Researcher: The surface this nanobody covers is a helical face of a bacterial four helix bundle protein, with both hydrophobic and charged side chains.

The target sequence is MMDEKDNLIVAKSYQFALMIIELYKFLSDNKREYVLSKQLLRSGTSIGANVDEAQAAISKKDFVSKMSIASKEARESKYWLLLLKDSGYIDNNKSKVKVLLHEIDSIIKILTSIVKTGQNNGK

The starting nanobody, numbered sequentially rather than by an antibody scheme, is QVQLVESGGGLVQAGGSLRLSCAASGYTSSIHIAGWFRQAPGKEREGVAAMYWATGSALYADSVKGRFTISRDKGKNTVYLQMDSLKPEDTATYYCAAVLKGPGGQISLHWGQGTQVTVSS

A model of the two together, with the target as the first chain:
């Protein structure tokens, strides 16, 4: 049975991926921005992909490895989001942008905790 | 060239059901995520349901949980949305979307042209 943090990160990483797909469409259609937003699309959808693969992990080491990759992708996604915000492509006043920034911070915290717990408990 | 073709939309009474289909063709990459988005007039497009293609793991918007089911047929490269207990609030144009992942991590997003779903009171 998945533990509560595992269930939470599965849901959050999926929701984040959907929001990134929506943001990519907005940036490409309305801002003609394709470079930073494509990087964000790749990294942002990869978080959940690695979390999903971890649910079928064959060992504790494999699980921690997949979650560590998800954590790396989450930090990269935050970097692209901040660049898009600070370069003026996304509007700080839009509620969806605030939600995305809050969610990526939450995702990073959860993944950091999962990886730390996995490293302490297993080989 | 990649094509996503939706079908199954229409007019239905509240409480009714519809099944949407989205067939993908013309791709040389693998499907990474496939899903459904919807857009009502005057509103922003929103995610409804999505699925990681390899595992079949699904996620739903809170507003449709328990009423909508996303599924796939890998042999037909088709994603479905079964919509039960439809409400007038579900009235929207429904779009199929696919994120493709190629060799070397190349990524692309493709949209269908949309199918109208209208739920009358």
């Amino acid at each position: 049975m998945m533990d509560e943090k595992d269930n939470l990160i599965v849901a959050k990483s999926y929701q984040f991926a959907l929001m990134i797909i929506e943001l990519y469409k907005f940036l490409s259609d309305n801002k003609r921005e394709y470079v930073l937003s494509k990087q964000l699309l790749r990294s942002g959808t990869s978080i959940g992909a690695n979390v999903d693969e971890a649910q079928a992990a064959i060992s504790k080491k494999d699980f921690v490895s997949k979650m560590s990759i998800a954590s790396k992708e989450a930090r990269e996604s935050k970097y692209w989001l901040l660049l898009l915000k600070d370069s003026g492509y996304i509007d700080n006043n839009k509620s969806k942008v605030k939600v995305l920034l809050h969610e990526i911070d939450s995702i990073i915290k959860i993944l950091t905790s999962i990886v730390k717990t996995g490293q302490n408990n297993g080989k | 060239q990649v094509q996503l073709v939706e079908s199954g939309g229409g007019l239905v009474q509240a409480g009714g059901s519809l099944r949407l289909s989205c067939a993908a063709s013309g791709y040389t990459s693998s499907i990474h995520i496939a899903g459904w988005f919807r857009q009502a007039p005057g509103k922003e497009r929103e995610g409804v349901a999505a699925m990681y293609w390899a595992t079949g793991s699904a996620l739903y918007a809170d507003s449709v949980k328990g009423r909508f089911t996303i599924s796939r047929d890998k042999g037909k490269n088709t994603v479905y949305l079964q919509m039960d207990s439809l409400k007038p609030e579900d009235t929207a144009t429904y779009y199929c979307a696919a994120v493709l992942k190629g060799p070397g991590g190349q990524i692309s997003l493709h949209w269908g042209q949309g199918t109208q779903v209208t739920v009358s009171s």

How does it sit?

Modeller: All the structures and outcomes here are computed, not measured. The binder's framework and CDR3 lie against target Ile21 and its neighbors, CDR1 meets target Thr45, and CDR2 spans target Tyr14 to Asp52. Each round is built on the running best and compared with it.

Researcher: What happens with H32Y in CDR1 and I107V in CDR3?

Modeller: The pair ranks far worse. Binder His32 originally grazes target Thr45 and Ala49, while Ile107 rests on target Arg42. The variant has no reliable placement, so neither mutation can be singled out.

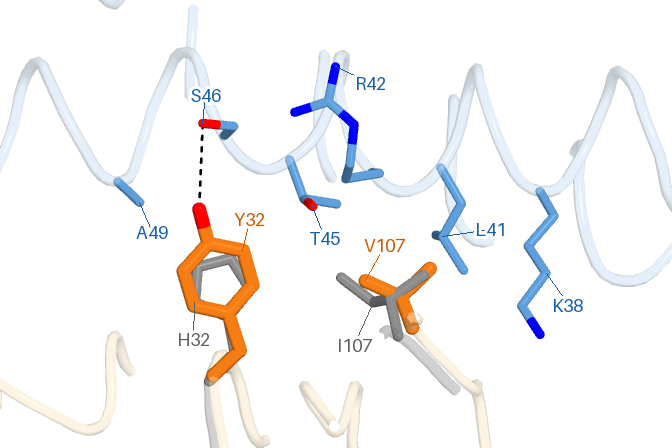
H32Y and I107V near target Arg42, Thr45 and Ala49, with old side chains gray, new ones orange and target residues blue. These views use one predicted model apiece and draw its polar contacts as dashes; a bond that most other predictions lack is treated as absent in the text.

Researcher: And A58D in CDR2 with I107P?

Modeller: The calculation strongly disfavors them and finds no dependable pose. Binder Ala58, which only brushes target Tyr14, becomes charged, and proline replaces the side chain against target Arg42. Proline may distort CDR3, but either mutation could be responsible.

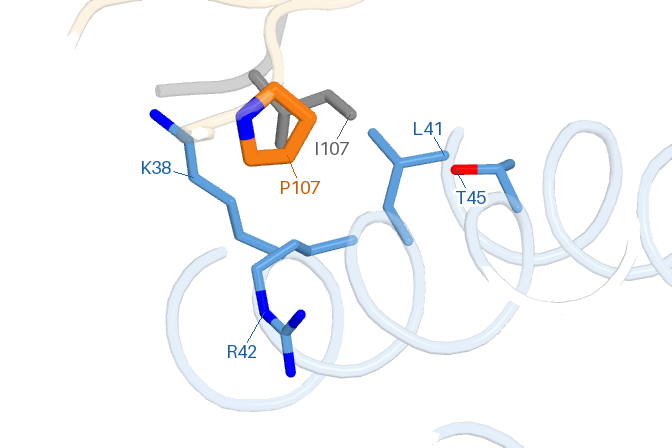
I107P beside target Lys38, Leu41, Arg42 and Thr45.

Researcher: What about I33S in CDR1 with A58F?

Modeller: They are predicted to destabilize the complex severely, leaving its arrangement uncertain. Serine removes the hydrophobic side chain that sits on target Thr45, while phenylalanine adds bulk near target Tyr14. Their effects cannot be separated here.

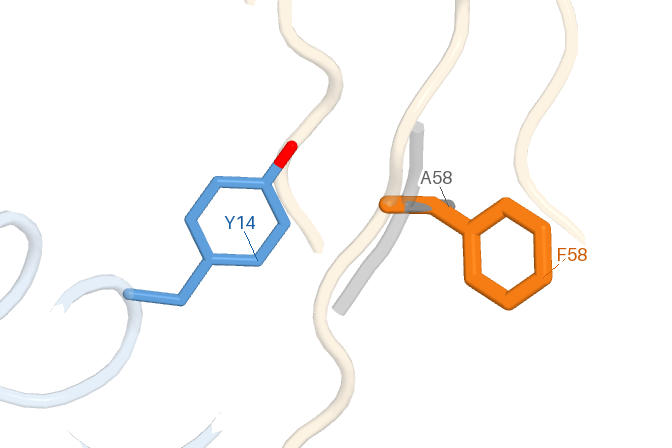
A58F near target Tyr14, overlaid on the earlier design's pose.

Researcher: How do Y52F and A58G fare, both in CDR2?

Modeller: They rank worse. Binder Phe52 keeps tyrosine's packing on target Tyr14, Gly48, Ala49 and Asp52, but without the hydroxyl it loses the hydrogen bond to the target's Thr45 backbone. Binder Gly58 still skims target Tyr14. The cost could come from the lost bond or a looser backbone.

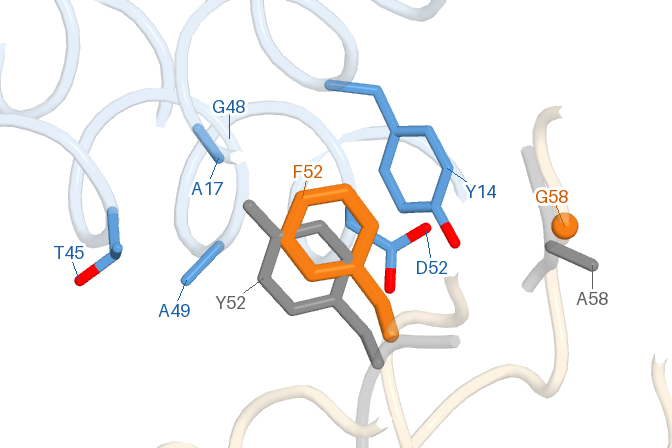
Y52F and A58G with target Tyr14, Thr45, Gly48, Ala49 and Asp52.

Researcher: What does T55R do in CDR2?

Modeller: It is predicted to bind much more tightly and becomes the running best. Binder Thr55 touches and hydrogen-bonds to target Asp52. Arginine forms a salt bridge with that residue, hydrogen-bonds to its backbone, and extends across target Glu53 and Ala56. A long, positive side chain appears well suited to this acidic patch. Nearby contacts shift too, with binder Ala50 and Leu59 making new ones to target Tyr14 as Tyr52 leaves it.

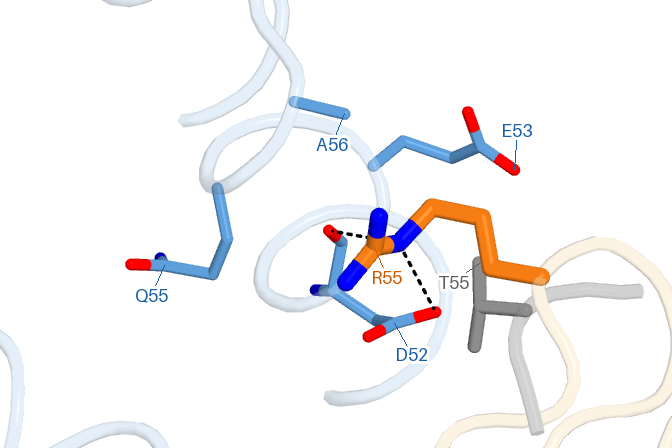
T55R beside target Asp52, Glu53 and Ala56.

Researcher: With Arg55 in place, what about I107A?

Modeller: The ranking is essentially unchanged, so it is not kept. In the running best, binder Ile107 lies against target Lys38, Leu41 and Arg42. Alanine gives up Lys38 but retains the others, and binder Val99 gains contact with target Leu41. Isoleucine's full bulk seems unnecessary.

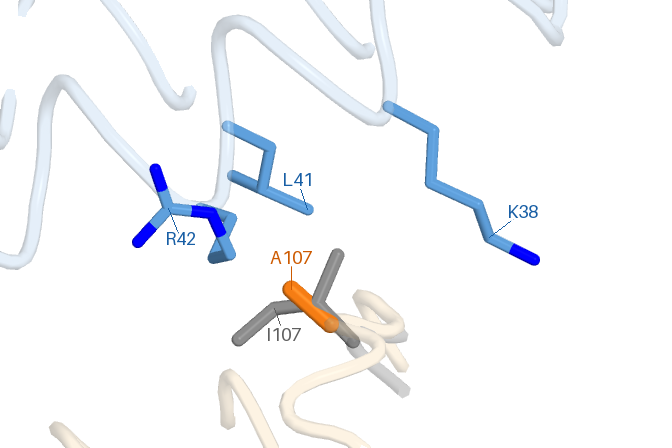
I107A with target Lys38, Leu41 and Arg42.

Researcher: And Y52G together with I107W?

Modeller: That combination is computed to be highly unfavorable, with no trustworthy pose. Glycine removes the binder ring covering target Gly48, Ala49 and Asp52, along with its bond to Thr45. Tryptophan might also crowd target Leu41 and Arg42.

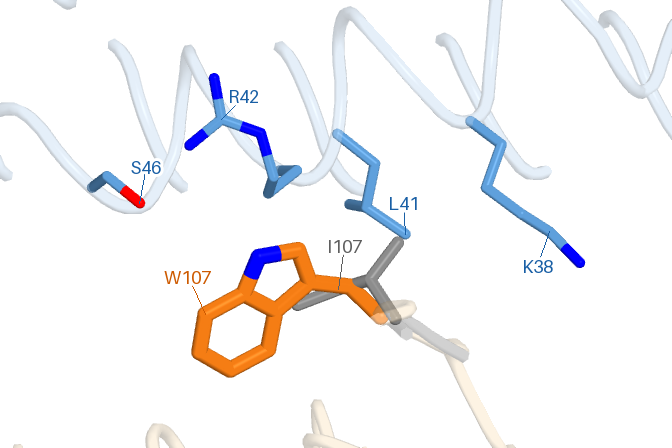
I107W near target Lys38, Leu41 and Arg42, overlaid on the earlier design's pose.

Researcher: What comes of H32F with S57L in CDR2?

Modeller: Weaker binding is predicted. In the running best, binder His32 hydrogen-bonds to the side chain and backbone of target Thr45, and binder Ser57 to target Asp52. Phe32 touches target Thr45 and Ala49, and Leu57 touches Asp52, but those bonds are gone. Nonpolar contact probably substitutes poorly at one or both sites.

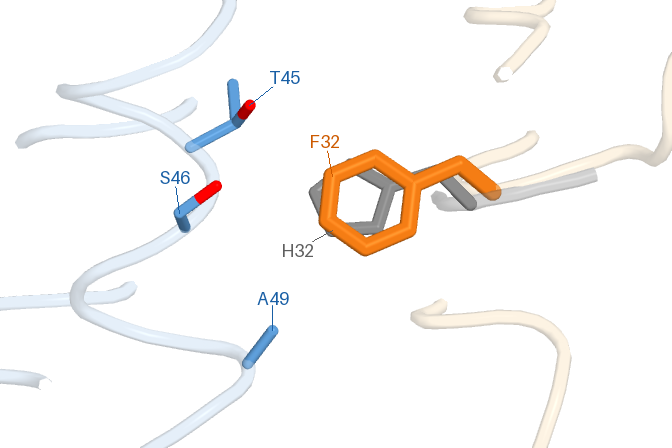
H32F beside target Thr45, Ser46 and Ala49.

Researcher: How about A54R in CDR2 with I107V?

Modeller: The calculation favors this pair, and both mutations enter the running best. Binder Ala54 hardly reaches target Glu53, whereas arginine forms a salt bridge with it. Binder Val107 keeps target Leu41 and Arg42 but releases Lys38. The salt bridge is the likelier benefit, though it is not isolated. Valine's acceptance here also casts suspicion on H32Y in the first round, albeit in a different background.

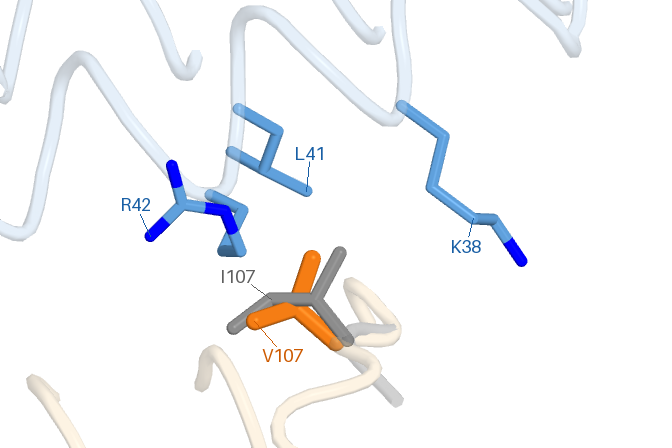
I107V with target Lys38, Leu41 and Arg42.

Researcher: What is the outcome for I33P with Y52H?

Modeller: They rank far worse, and the binder cannot be placed with confidence. In the running best, binder Ile33 only grazes target Ile21, while Tyr52 covers target Gly48, Ala49 and Asp52 and hydrogen-bonds to the backbone at Thr45 and Ala49. Proline could bend CDR1, and histidine may fill tyrosine's place poorly.

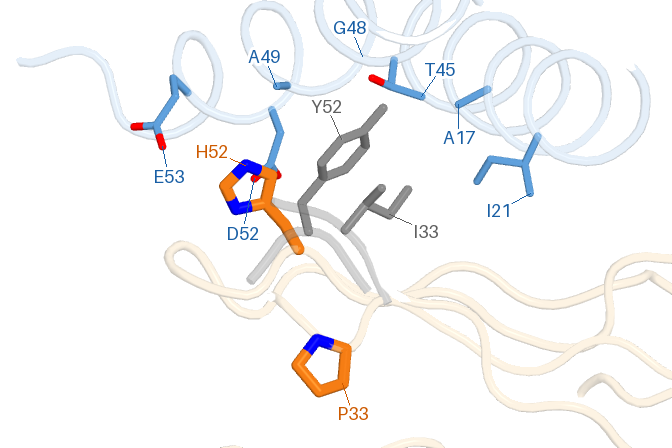
Y52H and I33P near target Ile21, Thr45, Gly48 and Asp52, overlaid on the earlier design's pose.

Researcher: And Y52T with L59F, also in CDR2?

Modeller: These are computed to be unfavorable. Binder Thr52 touches target Tyr14 and hydrogen-bonds to target Asp52, but gives up Gly48, Ala49 and the backbone bonds. Binder Phe59 spreads over target Ala11, Tyr14, Gln15 and Leu18, yet loses Leu59's backbone hydrogen bond to Tyr14. Binder His32 also loses contacts with target Thr45. The added packing apparently does not repay these losses.

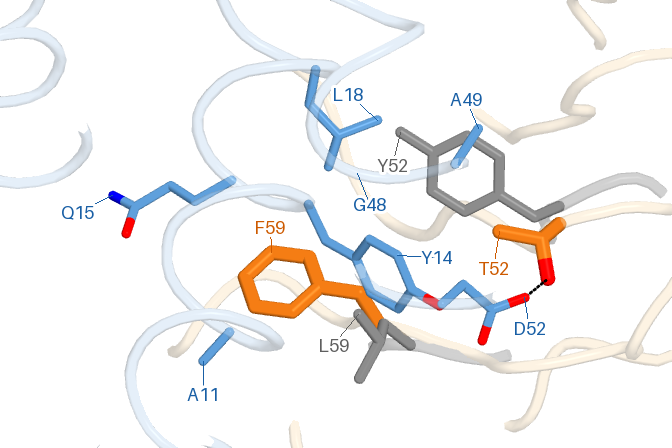
Y52T and L59F with target Ala11, Tyr14, Gln15, Leu18 and Asp52.

Researcher: What does A50M do in CDR2?

Modeller: The calculation is about neutral, and alanine stays. Binder Met50 reaches beyond target Tyr14 to Ala17 and Leu18, but Ala50's backbone hydrogen bond to Tyr14 disappears, as do binder Tyr52's bonds to the target backbone. The gains and losses may cancel.

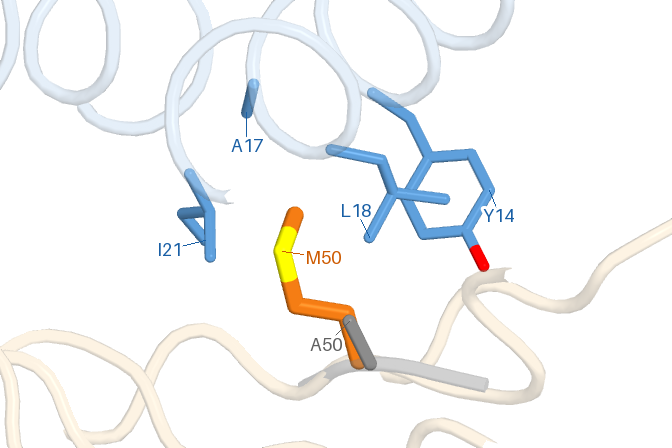
A50M beside target Tyr14, Ala17 and Leu18.

Researcher: What about R55H?

Modeller: It is predicted to destabilize the complex. Binder His55 still touches target Asp52 and Glu53, but loses the salt bridge, the backbone hydrogen bond and the contact with Ala56. Like the original threonine, histidine is shorter and largely uncharged, which suggests that arginine's reach and charge matter.

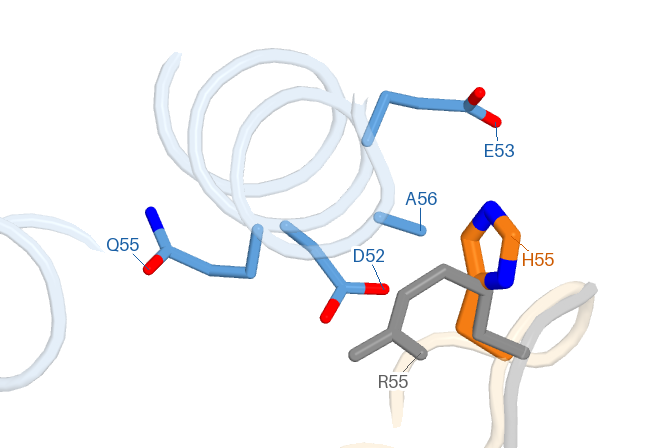
R55H with target Asp52, Glu53 and Ala56.

Researcher: And Y52H on its own?

Modeller: It is strongly disfavored by the calculation, and no convincing pose emerges. This mutation alone is thus enough to upset the modelled interface. A smaller, more polar ring probably covers target Gly48 and Ala49 poorly, although the variant with threonine here keeps a pose, so size is not the whole explanation.

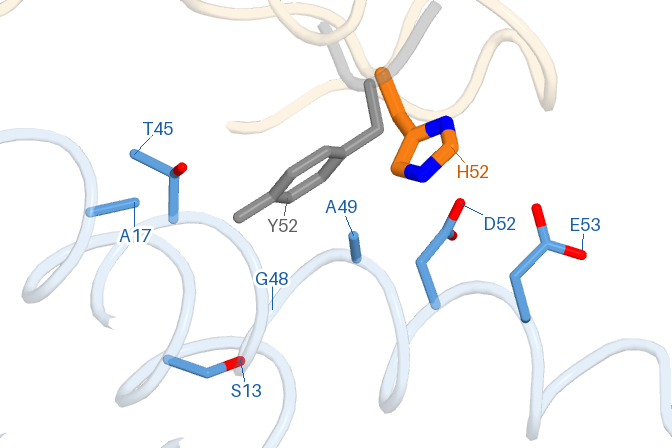
Y52H near target Thr45, Gly48, Ala49 and Asp52, overlaid on the earlier design's pose.

Researcher: How does I33S fare alone?

Modeller: Far weaker binding is predicted, with no well-defined placement. Binder Ile33's faint contact with target Ile21 does not explain that. It may instead support the binder's own loops, which would fit the poor results whenever serine or proline replaces it.

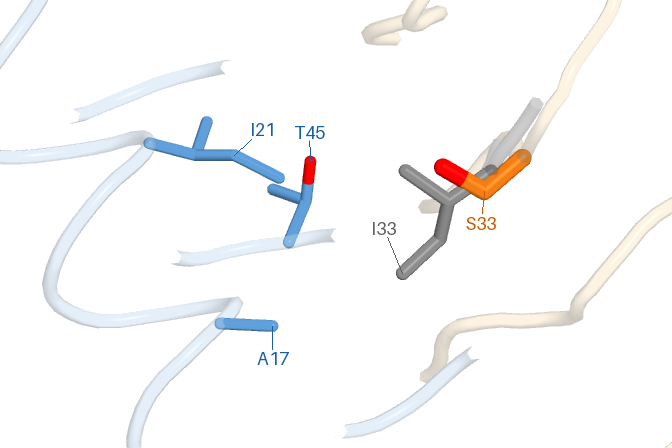
I33S near target Ala17, Ile21 and Thr45, overlaid on the earlier design's pose.

Researcher: What happens with Y52W and L59K?

Modeller: They are predicted to stabilize the complex and join the running best. Binder Trp52 lacks tyrosine's backbone bonds, but keeps target Gly48, Ala49 and Asp52 and adds packing on Ala17 and Thr45. Small target side chains plausibly leave room for the broad ring. Binder Lys59 preserves leucine's packing and backbone hydrogen bond with target Tyr14. The contacts point toward tryptophan, but the credit belongs to the pair.

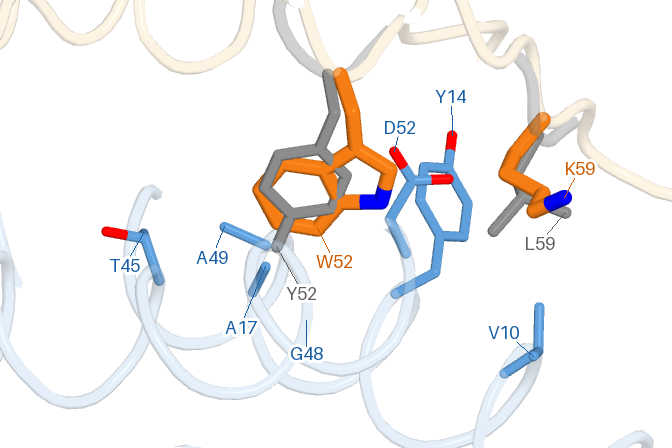
Y52W and L59K with target Tyr14, Ala17, Thr45, Gly48, Ala49 and Asp52.

Researcher: And G105R in CDR3?

Modeller: It ranks about level and is not retained. Binder Gly105 only skirts target Arg42. Arginine gains a salt bridge with target Glu73 but brings positive charge close to Arg42, so attraction and repulsion may offset each other.

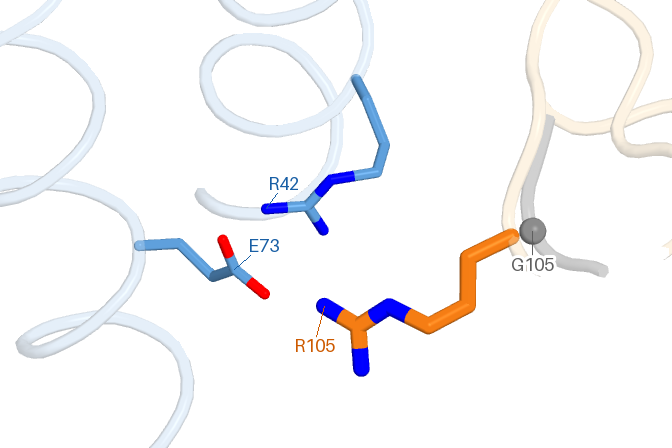
G105R with target Arg42 and Glu73.

Researcher: Which design is best overall?

Modeller: The one carrying Y52W, A54R, T55R, L59K and I107V. It ranks far better than the start, and its interface is predicted with confidence.

Its sequence is QVQLVESGGGLVQAGGSLRLSCAASGYTSSIHIAGWFRQAPGKEREGVAAMWWRRGSAKYADSVKGRFTISRDKGKNTVYLQMDSLKPEDTATYYCAAVLKGPGGQVSLHWGQGTQVTVSS

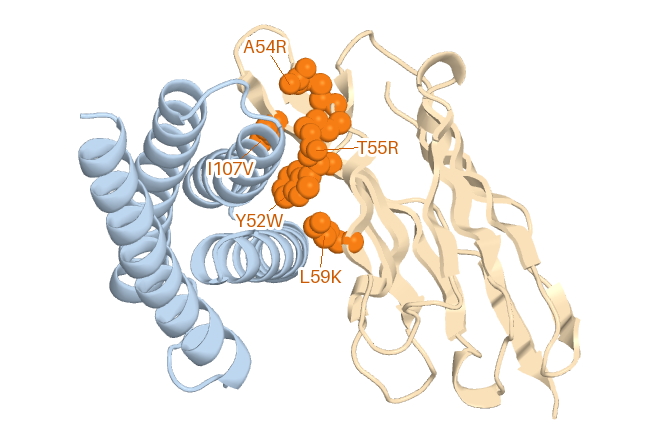
The final complex, with the target pale blue, the binder pale orange and side chains that differ from the start as orange spheres.

Researcher: So what does this target want from a binder?

Modeller: The predictions favor positive charge against target Asp52 and Glu53, most clearly from binder Arg55 and probably from Arg54. They favor a large aromatic at binder position 52, over target Gly48 and Ala49, and isoleucine at binder position 33. Hydrogen bonds from binder His32 to target Thr45 and binder Ser57 to target Asp52 appear worth keeping, as do the backbone bonds from binder positions 50 and 59 to target Tyr14.

Binder Phe37, Val99, Leu109 and Trp111 form a hydrophobic cover on target Ile21, while binder Glu44 and Arg45 pair with target Lys96 and Glu22, respectively, though no round tests these positions. A modest nonpolar side chain suffices at binder position 107, and neither methionine at 50 nor arginine at 105 brings a net gain. The predictions argue against histidine at binder position 52 or 55 and serine at 33. With less certainty, they also warn against small residues at 52, prolines at 33 or 107, and trading the polar contacts at 32 and 57 for bulk.